# Substitutions in a minibinder against a Fic family protein

The target is a Fic family protein from Eubacteriales, possibly a single domain of it. Its binding site combines helical surfaces with neighboring loops and presents charged, aromatic and aliphatic side chains. The binder is a 77-residue minibinder.

Target sequence: MKSSWDYVVNLSRTNSSDLSKEVICDIHSKVAKDEALIVGGFRNGNIGIAGTVKYNCINSSDLEEVFKADIDKINSIDNLLEKAIIINLWLSYCKFFYDGNKRTARLSSNLILLSNDIGVLSIPARYKVEYNKLMLDFYETLEADEVIKFILEKCITFFHGFNYKKYN

Starting binder sequence: MKSIKEDLKEVLELIKNVKSVEELKEAAEEFVDVIDYFDNMKYDSLFFSMIRAYEKLENESWEEVKKIFIELLEKVV

This is the structural model for those sequences.
Amino acid sequence: MKSSWDYVVNLSRTNSSDLSKEVICDIHSKVAKDEALIVGGFRNGNIGIAGTVKYNCINSSDLEEVFKADIDKINSIDNLLEKAIIINLWLSYCKFFYDGNKRTARLSSNLILLSNDIGVLSIPARYKVEYNKLMLDFYETLEADEVIKFILEKCITFFHGFNYKKYN
Amino acid sequence: MKSIKEDLKEVLELIKNVKSVEELKEAAEEFVDVIDYFDNMKYDSLFFSMIRAYEKLENESWEEVKKIFIELLEKVV
């Protein structure tokens, strides 16, 4: 996955505040393994998820419509730290791809963070179980406050000079 | 390319040999590392079930949670 990170770092040099479907799918193309049925494009089938009471994947026939509606709202977020965090939650939740959804989500979030000199989102090894528990709670309730607080406090390394309290 | 089933079989054997709550937590972290490396939504059901079982450490013995982990993984591998 070194090449997918290098791709995002190089792309961040354009100082972008917005994402497009093309960029997100290009990131996915760098992330996807040989196991992906479709690389760099949305899934065309559904996979049932057990182990949660209230969370179901979006029907594949709805993915284009959901993406179009959501991306405009996300790109309209003025607070770039908030936008980056929401991108991670959004792509992880919607699961537009057959695989690589979580890694694509984090890389897309980091594109915004790096482009705007904010910091780096990375899940520390000691927190991976707790992070995923909080993400599952978010999926089931659509309440993001706890997982957002956790990401801000434990998962983002801010660049020197960034004052995240100004952006909260 | 390494298969996720082979890596999950290794995690299952690790879990079977766990002798303490600390070793069980370490094995759970290894499980998450395997899931994160492959990032394949086909295994999301296993993943969510394992996370919810891990939460039971707050209220149940680690030996009971170990048993649940083994049961979940054996259905997949």
């Amino acid at each position: 996955m070194k090449s997918s990170w290098d791709y995002v770092v190089n792309l961040s040099r354009t100082n972008s505040s917005d994402l497009s479907k093309e960029v997100i799918c290009d990131i996915h193309s760098k992330v996807a393994k040989d196991e992906a049925l479709i690389v760099g494009g949305f899934r065309n089938g559904n996979i049932g998820i057990a182990g949660t009471v209230k969370y179901n994947c979006i029907n594949s026939s709805d993915l284009e419509e959901v993406f179009k509606a959501d991306i405009d709202k996300i790109n309209s977020i003025d607070n770039l730290l908030e936008k980056a965090i929401i991108i991670n939650l959004w792509l992880s939740y919607c699961k537009f791809f057959y695989d690589g959804n979580k890694r694509t989500a984090r890389l897309s979030s980091n594109l915004i963070l790096l482009s705007n000199d904010i910091g780096v989102l990375s899940i520390p090894a000691r927190y991976k179980v707790e992070y995923n528990k909080l993400m599952l709670d978010f999926y089931e309730t659509l309440e993001a406050d706890e997982v957002i607080k956790f990401i801000l406090e434990k998962c983002i390394t801010f660049f020197h000079g960034f004052n995240y309290k100004k952006y909260n | 390319m390494k298969s996720i089933k082979e890596d999950l079989k290794e995690v299952l054997e690790l879990i079977k040999n766990v002798k303490s709550v600390e070793e069980l937590k370490e094995a759970a972290e290894e499980f998450v590392d395997v899931i994160d490396y492959f990032d394949n939504m086909k295994y999301d059901s296993l993943f969510f079930s394992m996370i919810r079982a891990y939460e039971k450490l707050e209220n149940e013995s680690w030996e009971e949670v170990k048993k649940i982990f083994i049961e979940l993984l054996e259905k997949v591998v």

All structures and binding outcomes here come from computed models of the interface, not from measurement.

The binder meets the target through its second helix, its third helix and the loop between them. Each mutant is compared with the parent sequence, meaning the best design so far. Substitutions always refer to the binder.

## F48V

Introduced into the starting sequence, F48V produces a large loss in predicted binding. Binder F48, in the third helix, rests against target Y55, L136 and Y139. Valine keeps only L136, probably because its short, branched side chain cannot reach the two tyrosines. The parent sequence is retained.

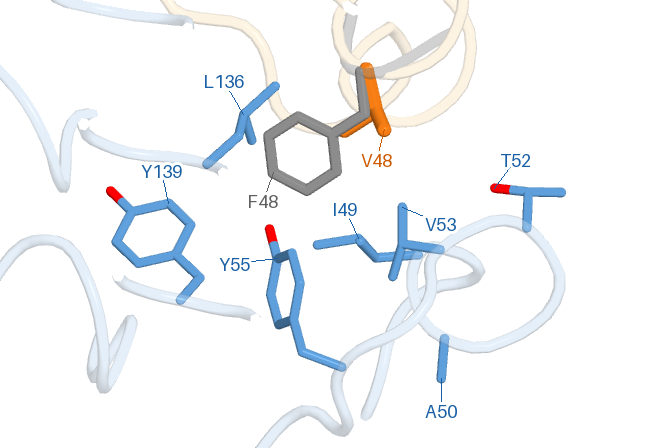
F48V near target Y55, L136 and Y139, with the old side chain in gray, the new one in orange and target residues in blue. Here and below, any dashes link polar atoms that lie close in one sampled model; a bond that most other predictions lack is treated as absent in the text.

## D33E+N40D

The mutant D33E+N40D shows a gain in predicted affinity. In the second helix, binder E33 preserves the salt bridge to target K128 and also packs against that lysine, plausibly through its extra methylene. Binder D36 gains a salt bridge to the same lysine. In the loop, binder N40 lies against target D99, whereas D40 only grazes target Y98 and D99. Neither substitution can be credited alone, and both enter the parent sequence.

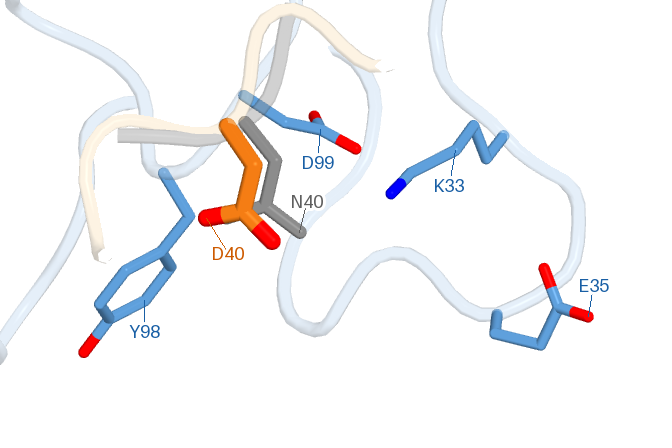
N40D near target K33, Y98 and D99.

## M41Y+S45F

With M41Y+S45F, predicted binding moves downward. Binder M41, in the loop, contacts target R43, K95 and Y98 and forms a backbone hydrogen bond with Y98. Tyrosine shifts toward target I47 and D99, giving up R43, K95 and that bond. At binder position 45, phenylalanine contacts target I49 where serine meets A50. The two rings may fit these loops less well than flexible methionine and small serine. The pair is dropped.

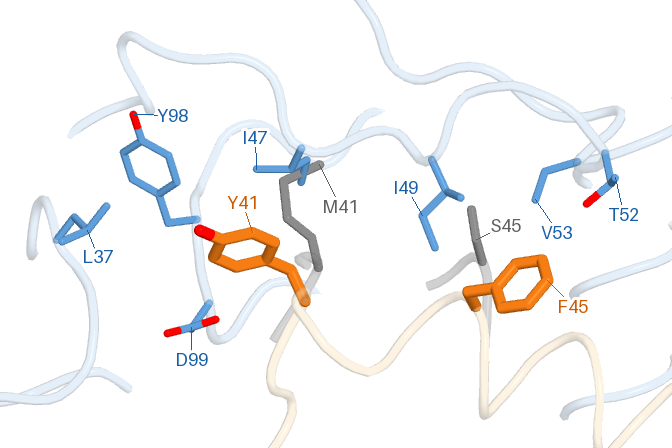
M41Y+S45F near target I47, I49, Y98 and D99.

## F38E+F48W

The predicted effect of F38E+F48W is strongly detrimental. Binder F38, in the second helix, only brushes target K33, while E38 makes a backbone hydrogen bond to target R103. Binder W48 keeps target Y55, L136 and Y139 but trades V53 for E140. Elsewhere, binder D36 and Y37 lose their hydrogen bonds to target R103, and binder M41 loses its bond to target Y98. Either the new charge or the larger ring could be displacing the binder, and neither is kept.

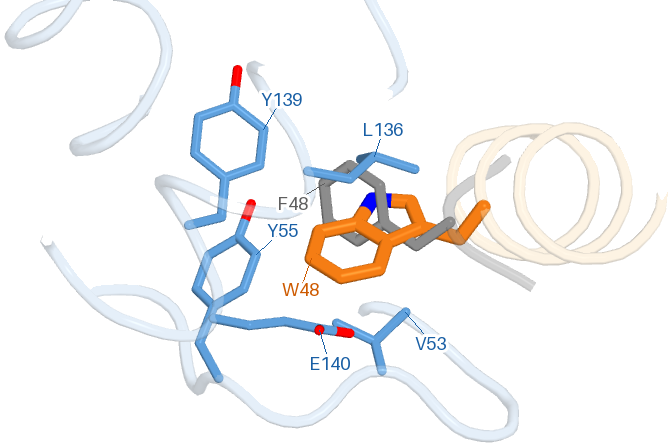
F48W near target V53, Y55, L136, Y139 and E140.

## Y54D+E55K

Y54D+E55K, when placed in the parent sequence, shifts predicted binding very unfavorably. The new charges in the third helix do find partners: binder D54 pairs with target K133, and binder K55 with target D137. However, the packing of binder Y54 on target V129 disappears, as does the salt bridge from binder R52 to target D137. The new ion pairs apparently fail to repay what is lost, and the parent sequence stands.

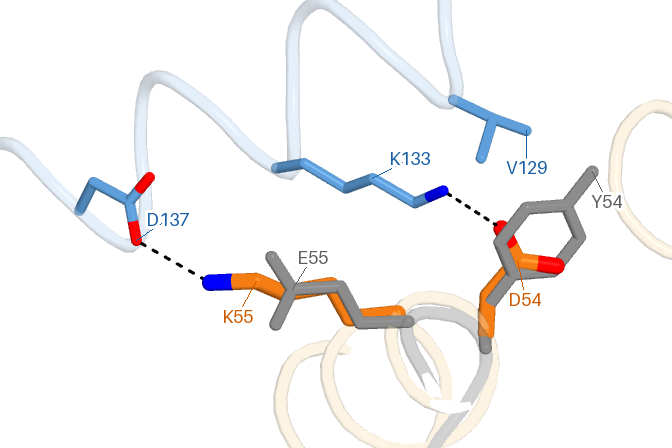
Y54D+E55K near target V129, K133 and D137.

## F38K+D39E

Introducing F38K+D39E produces a large loss in modelled binding. Binder D39, in the loop, forms a backbone hydrogen bond with target G100 and further bonds to the backbone of target N101, K102 and R103. Such a run of amide groups suits a carboxylate. Glutamate keeps only the bonds to N101 and K102, perhaps because it is too long, while binder K38 scarcely reaches target D99. Binder D44 also loses its salt bridge to target K95. The blame cannot be divided, and both substitutions are discarded.

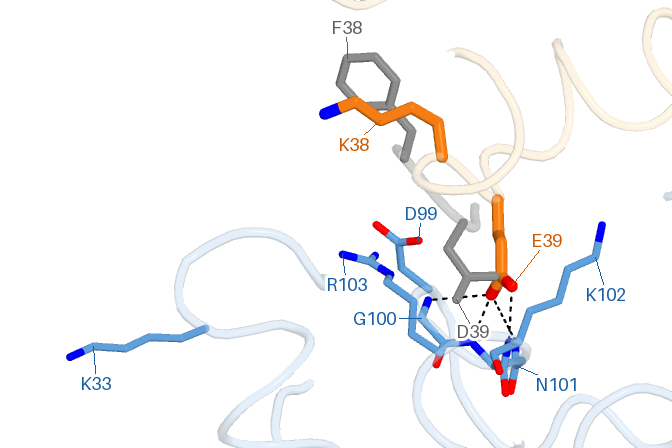
F38K+D39E near target D99, G100, N101, K102 and R103.

## D40F+S49H

The mutant D40F+S49H shows a steep fall in predicted affinity. Binder F40 now packs against target D99, a poor chemical match for a nonpolar ring. In the third helix, binder S49 hydrogen-bonds to target T52, but H49 finds no lasting partner. Binder M41 loses its backbone bond to target Y98, and binder F48 loses target Y55, suggesting that one or both bulky replacements disturb their neighbors. The parent sequence is unchanged.

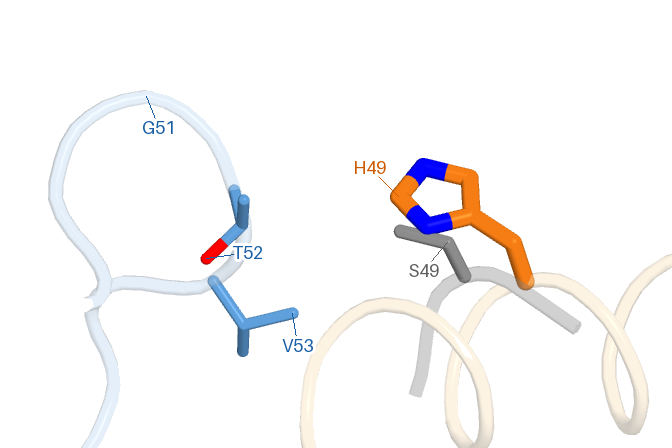
S49H near target G51, T52 and V53.

## F47S

With F47S, predicted binding moves sharply downward. Binder F47, in the third helix, lies against target N132, whereas serine makes no stable contact. The ring probably supplies buried surface even beside a polar partner, and it may also support the binder's fold. Phenylalanine stays.

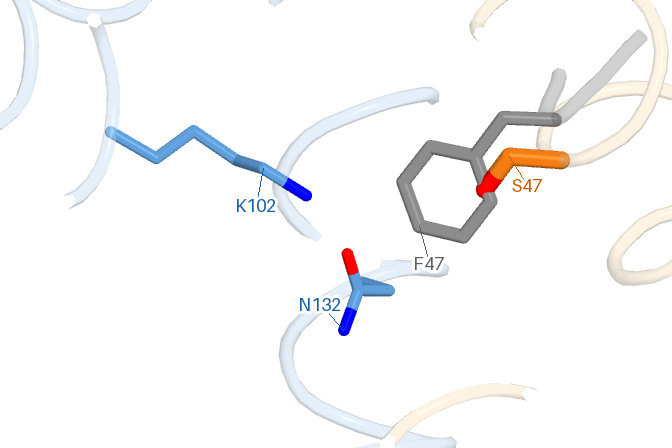
F47S near target K102 and N132.

## D39F

The predicted effect of D39F is strongly detrimental. The mutant has no reliable modelled placement, so its contacts cannot be read. A phenyl ring cannot accept the hydrogen bonds that aspartate receives from the backbone of target N101 to R103. Together with the glutamate mutant, this suggests a site that selects for both polarity and length. Aspartate stays.

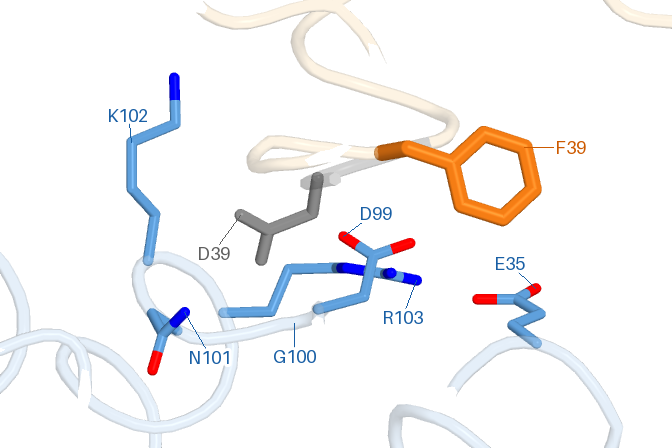
D39F near target G100, N101, K102 and R103.

## E33Q+R52V

E33Q+R52V shifts predicted binding very unfavorably. Binder Q33 no longer holds target K128. In the third helix, binder R52 packs on target L136 and forms salt bridges with D137 and E140, all of which valine loses. Removing charge pairs in two separate regions plausibly explains the loss, although their shares are unknown. Neither substitution is kept.

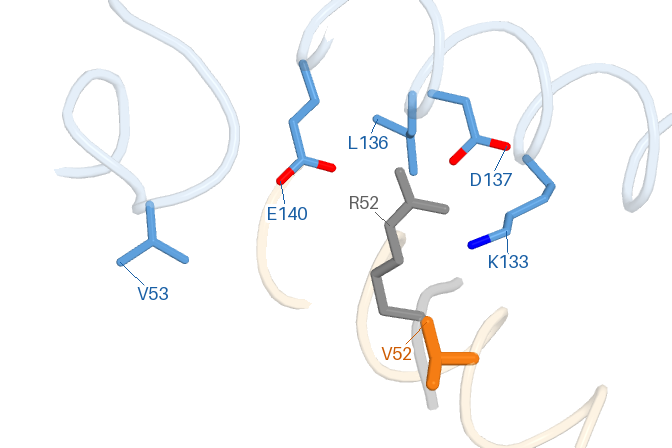
R52V near target L136, D137 and E140.

## F38Y

Introduced into the parent sequence, F38Y produces a gain in predicted binding. Both rings only skim target K33, so the contacts do not explain the result. Tyrosine may suit a partly exposed position by adding a hydroxyl while preserving the ring that the glutamate and lysine mutants lack. Y38 joins E33 and D40 in the parent sequence.

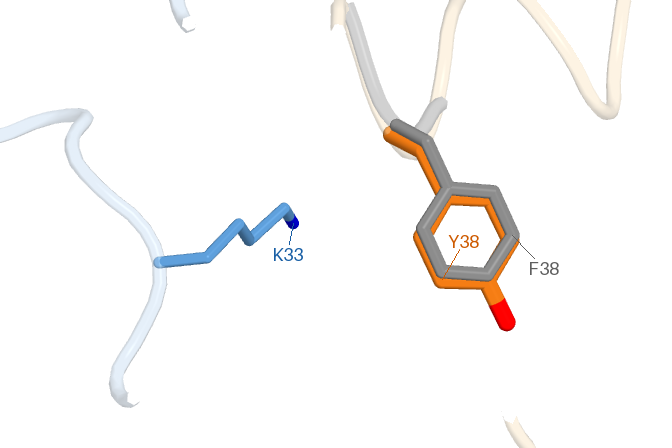
F38Y near target K33.

## M41A+F48H

The mutant M41A+F48H shows a loss in predicted affinity. In the current parent sequence, binder M41 contacts target R43, I47, C57, K95 and Y98. Alanine keeps the backbone bond to Y98 but packs only on I47. Binder H48 retains target Y55, L136 and Y139 while losing I49 and V53. Both substitutions reduce nonpolar packing, so either could contribute. The pair is set aside.

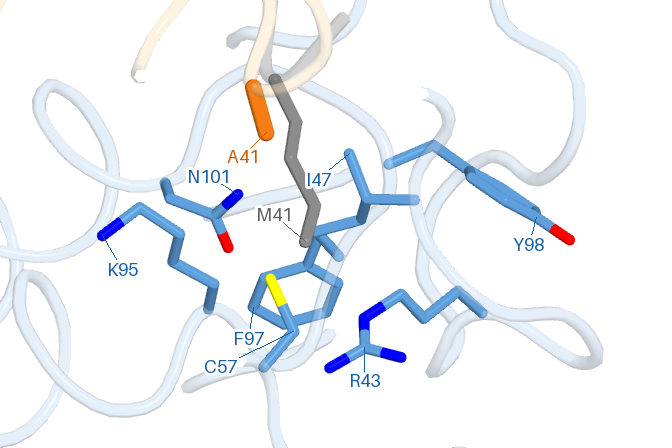
M41A near target R43, I47, C57, K95 and Y98.

## F48H

With F48H alone, predicted binding moves downward. Histidine gains a hydrogen bond to target Y55 but again loses target I49 and V53, and binder E55 loses its salt bridge to target K133. This substitution is therefore unfavorable even without M41A. A smaller, polar ring seems to suit the largely hydrophobic patch less well than phenylalanine, which is retained.

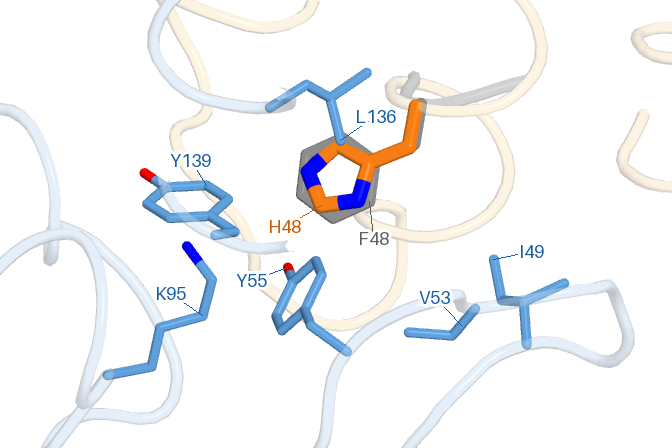
F48H near target I49, V53, Y55, L136 and Y139.

## Y37F+D40Q

The predicted effect of Y37F+D40Q is essentially neutral. Binder position 37, in the second helix, bonds to target R103 through its backbone, so the bond survives removal of the hydroxyl. Binder Q40, like D40, makes only glancing contact with target Y98 and D99. Unless the effects cancel, neither the hydroxyl nor the charge matters much. The parent sequence is kept.

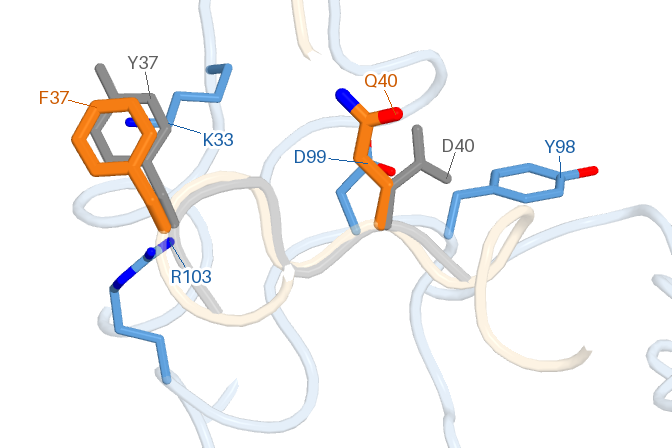
Y37F+D40Q near target Y98, D99 and R103.

## E55L

E55L shifts predicted binding very unfavorably. Binder E55 packs against target K133 and forms a salt bridge with it, despite lying near the like-charged target D137. The leucine mutant cannot be placed with confidence. Since the lysine-containing mutant also fares poorly, pairing with K133 probably outweighs the nearby repulsion. Glutamate stays.

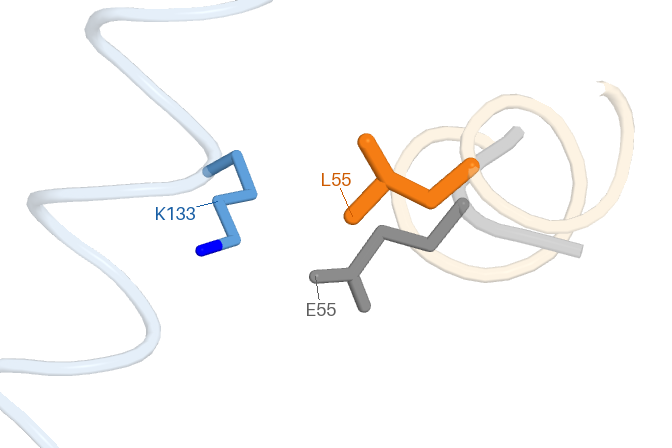
E55L near target K133.

## K9R+F48H

Introducing K9R+F48H produces a loss in modelled binding. Binder position 9, in the first helix, makes no persistent target contact as lysine or arginine. Binder H48 keeps only target Y55 and L136. The result resembles that of F48H alone, so histidine is the likely cause, and the mutant is not adopted.

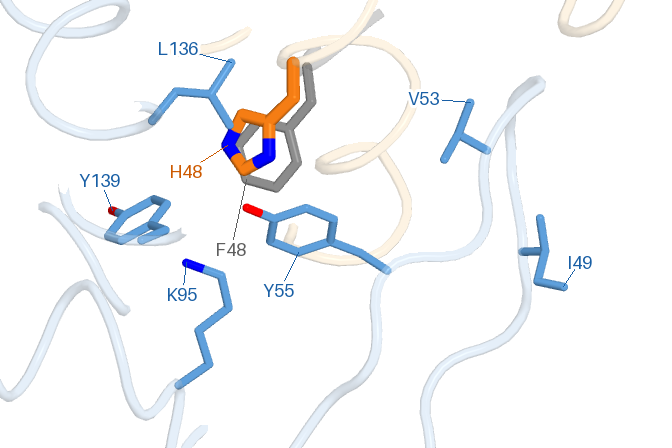
F48H near target I49, V53, Y55, L136 and Y139.

## The resulting design

The best design carries D33E+F38Y+N40D. Its predicted binding is far better than that of the starting sequence, and its interface is modelled with confidence.

Final binder sequence: MKSIKEDLKEVLELIKNVKSVEELKEAAEEFVEVIDYYDDMKYDSLFFSMIRAYEKLENESWEEVKKIFIELLEKVV

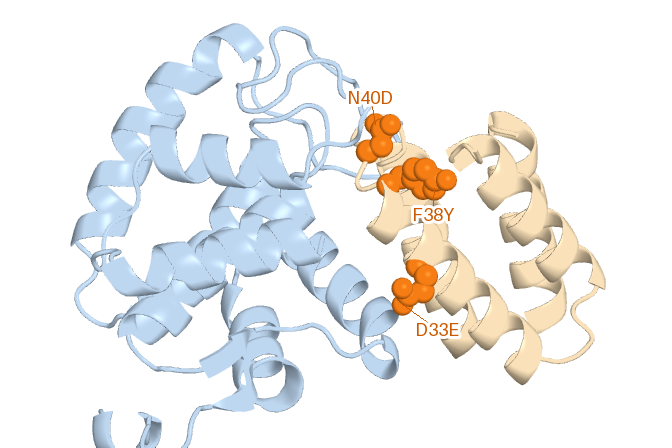
The final complex, with the target in pale blue, the binder in pale orange and the side chains that differ from the start as orange spheres.

## What the predictions favor against this target

In the binder's loop, the predictions favor aspartate at position 39, bonded to the backbone of target G100 to R103. They also favor methionine at 41, reaching among target R43, I47, C57, K95 and Y98, although its replacements appear only in pairs.

In the third helix, phenylalanine is preferred at 47, against target N132, and at 48, against target I49, V53, Y55, L136 and Y139. Around this packing, the favored design matches the target's charges: binder E33 and D36 face target K128, binder D44 faces target K95, binder R52 faces target D137 and E140, and binder E55 faces target K133. Tyrosine is favored at binder position 38 for reasons the contacts leave open, while positions 37 and 40 appear to tolerate conservative changes.

The predictions argue against shrinking the ring at binder position 47 or 48, making 48 polar, replacing D39 or removing the acid at 55. Evidence from paired substitutions also cautions against bulky rings at 40, 41, 45 and 49, charge at 38, and loss of Y54 or the salt bridges at 33 and 52.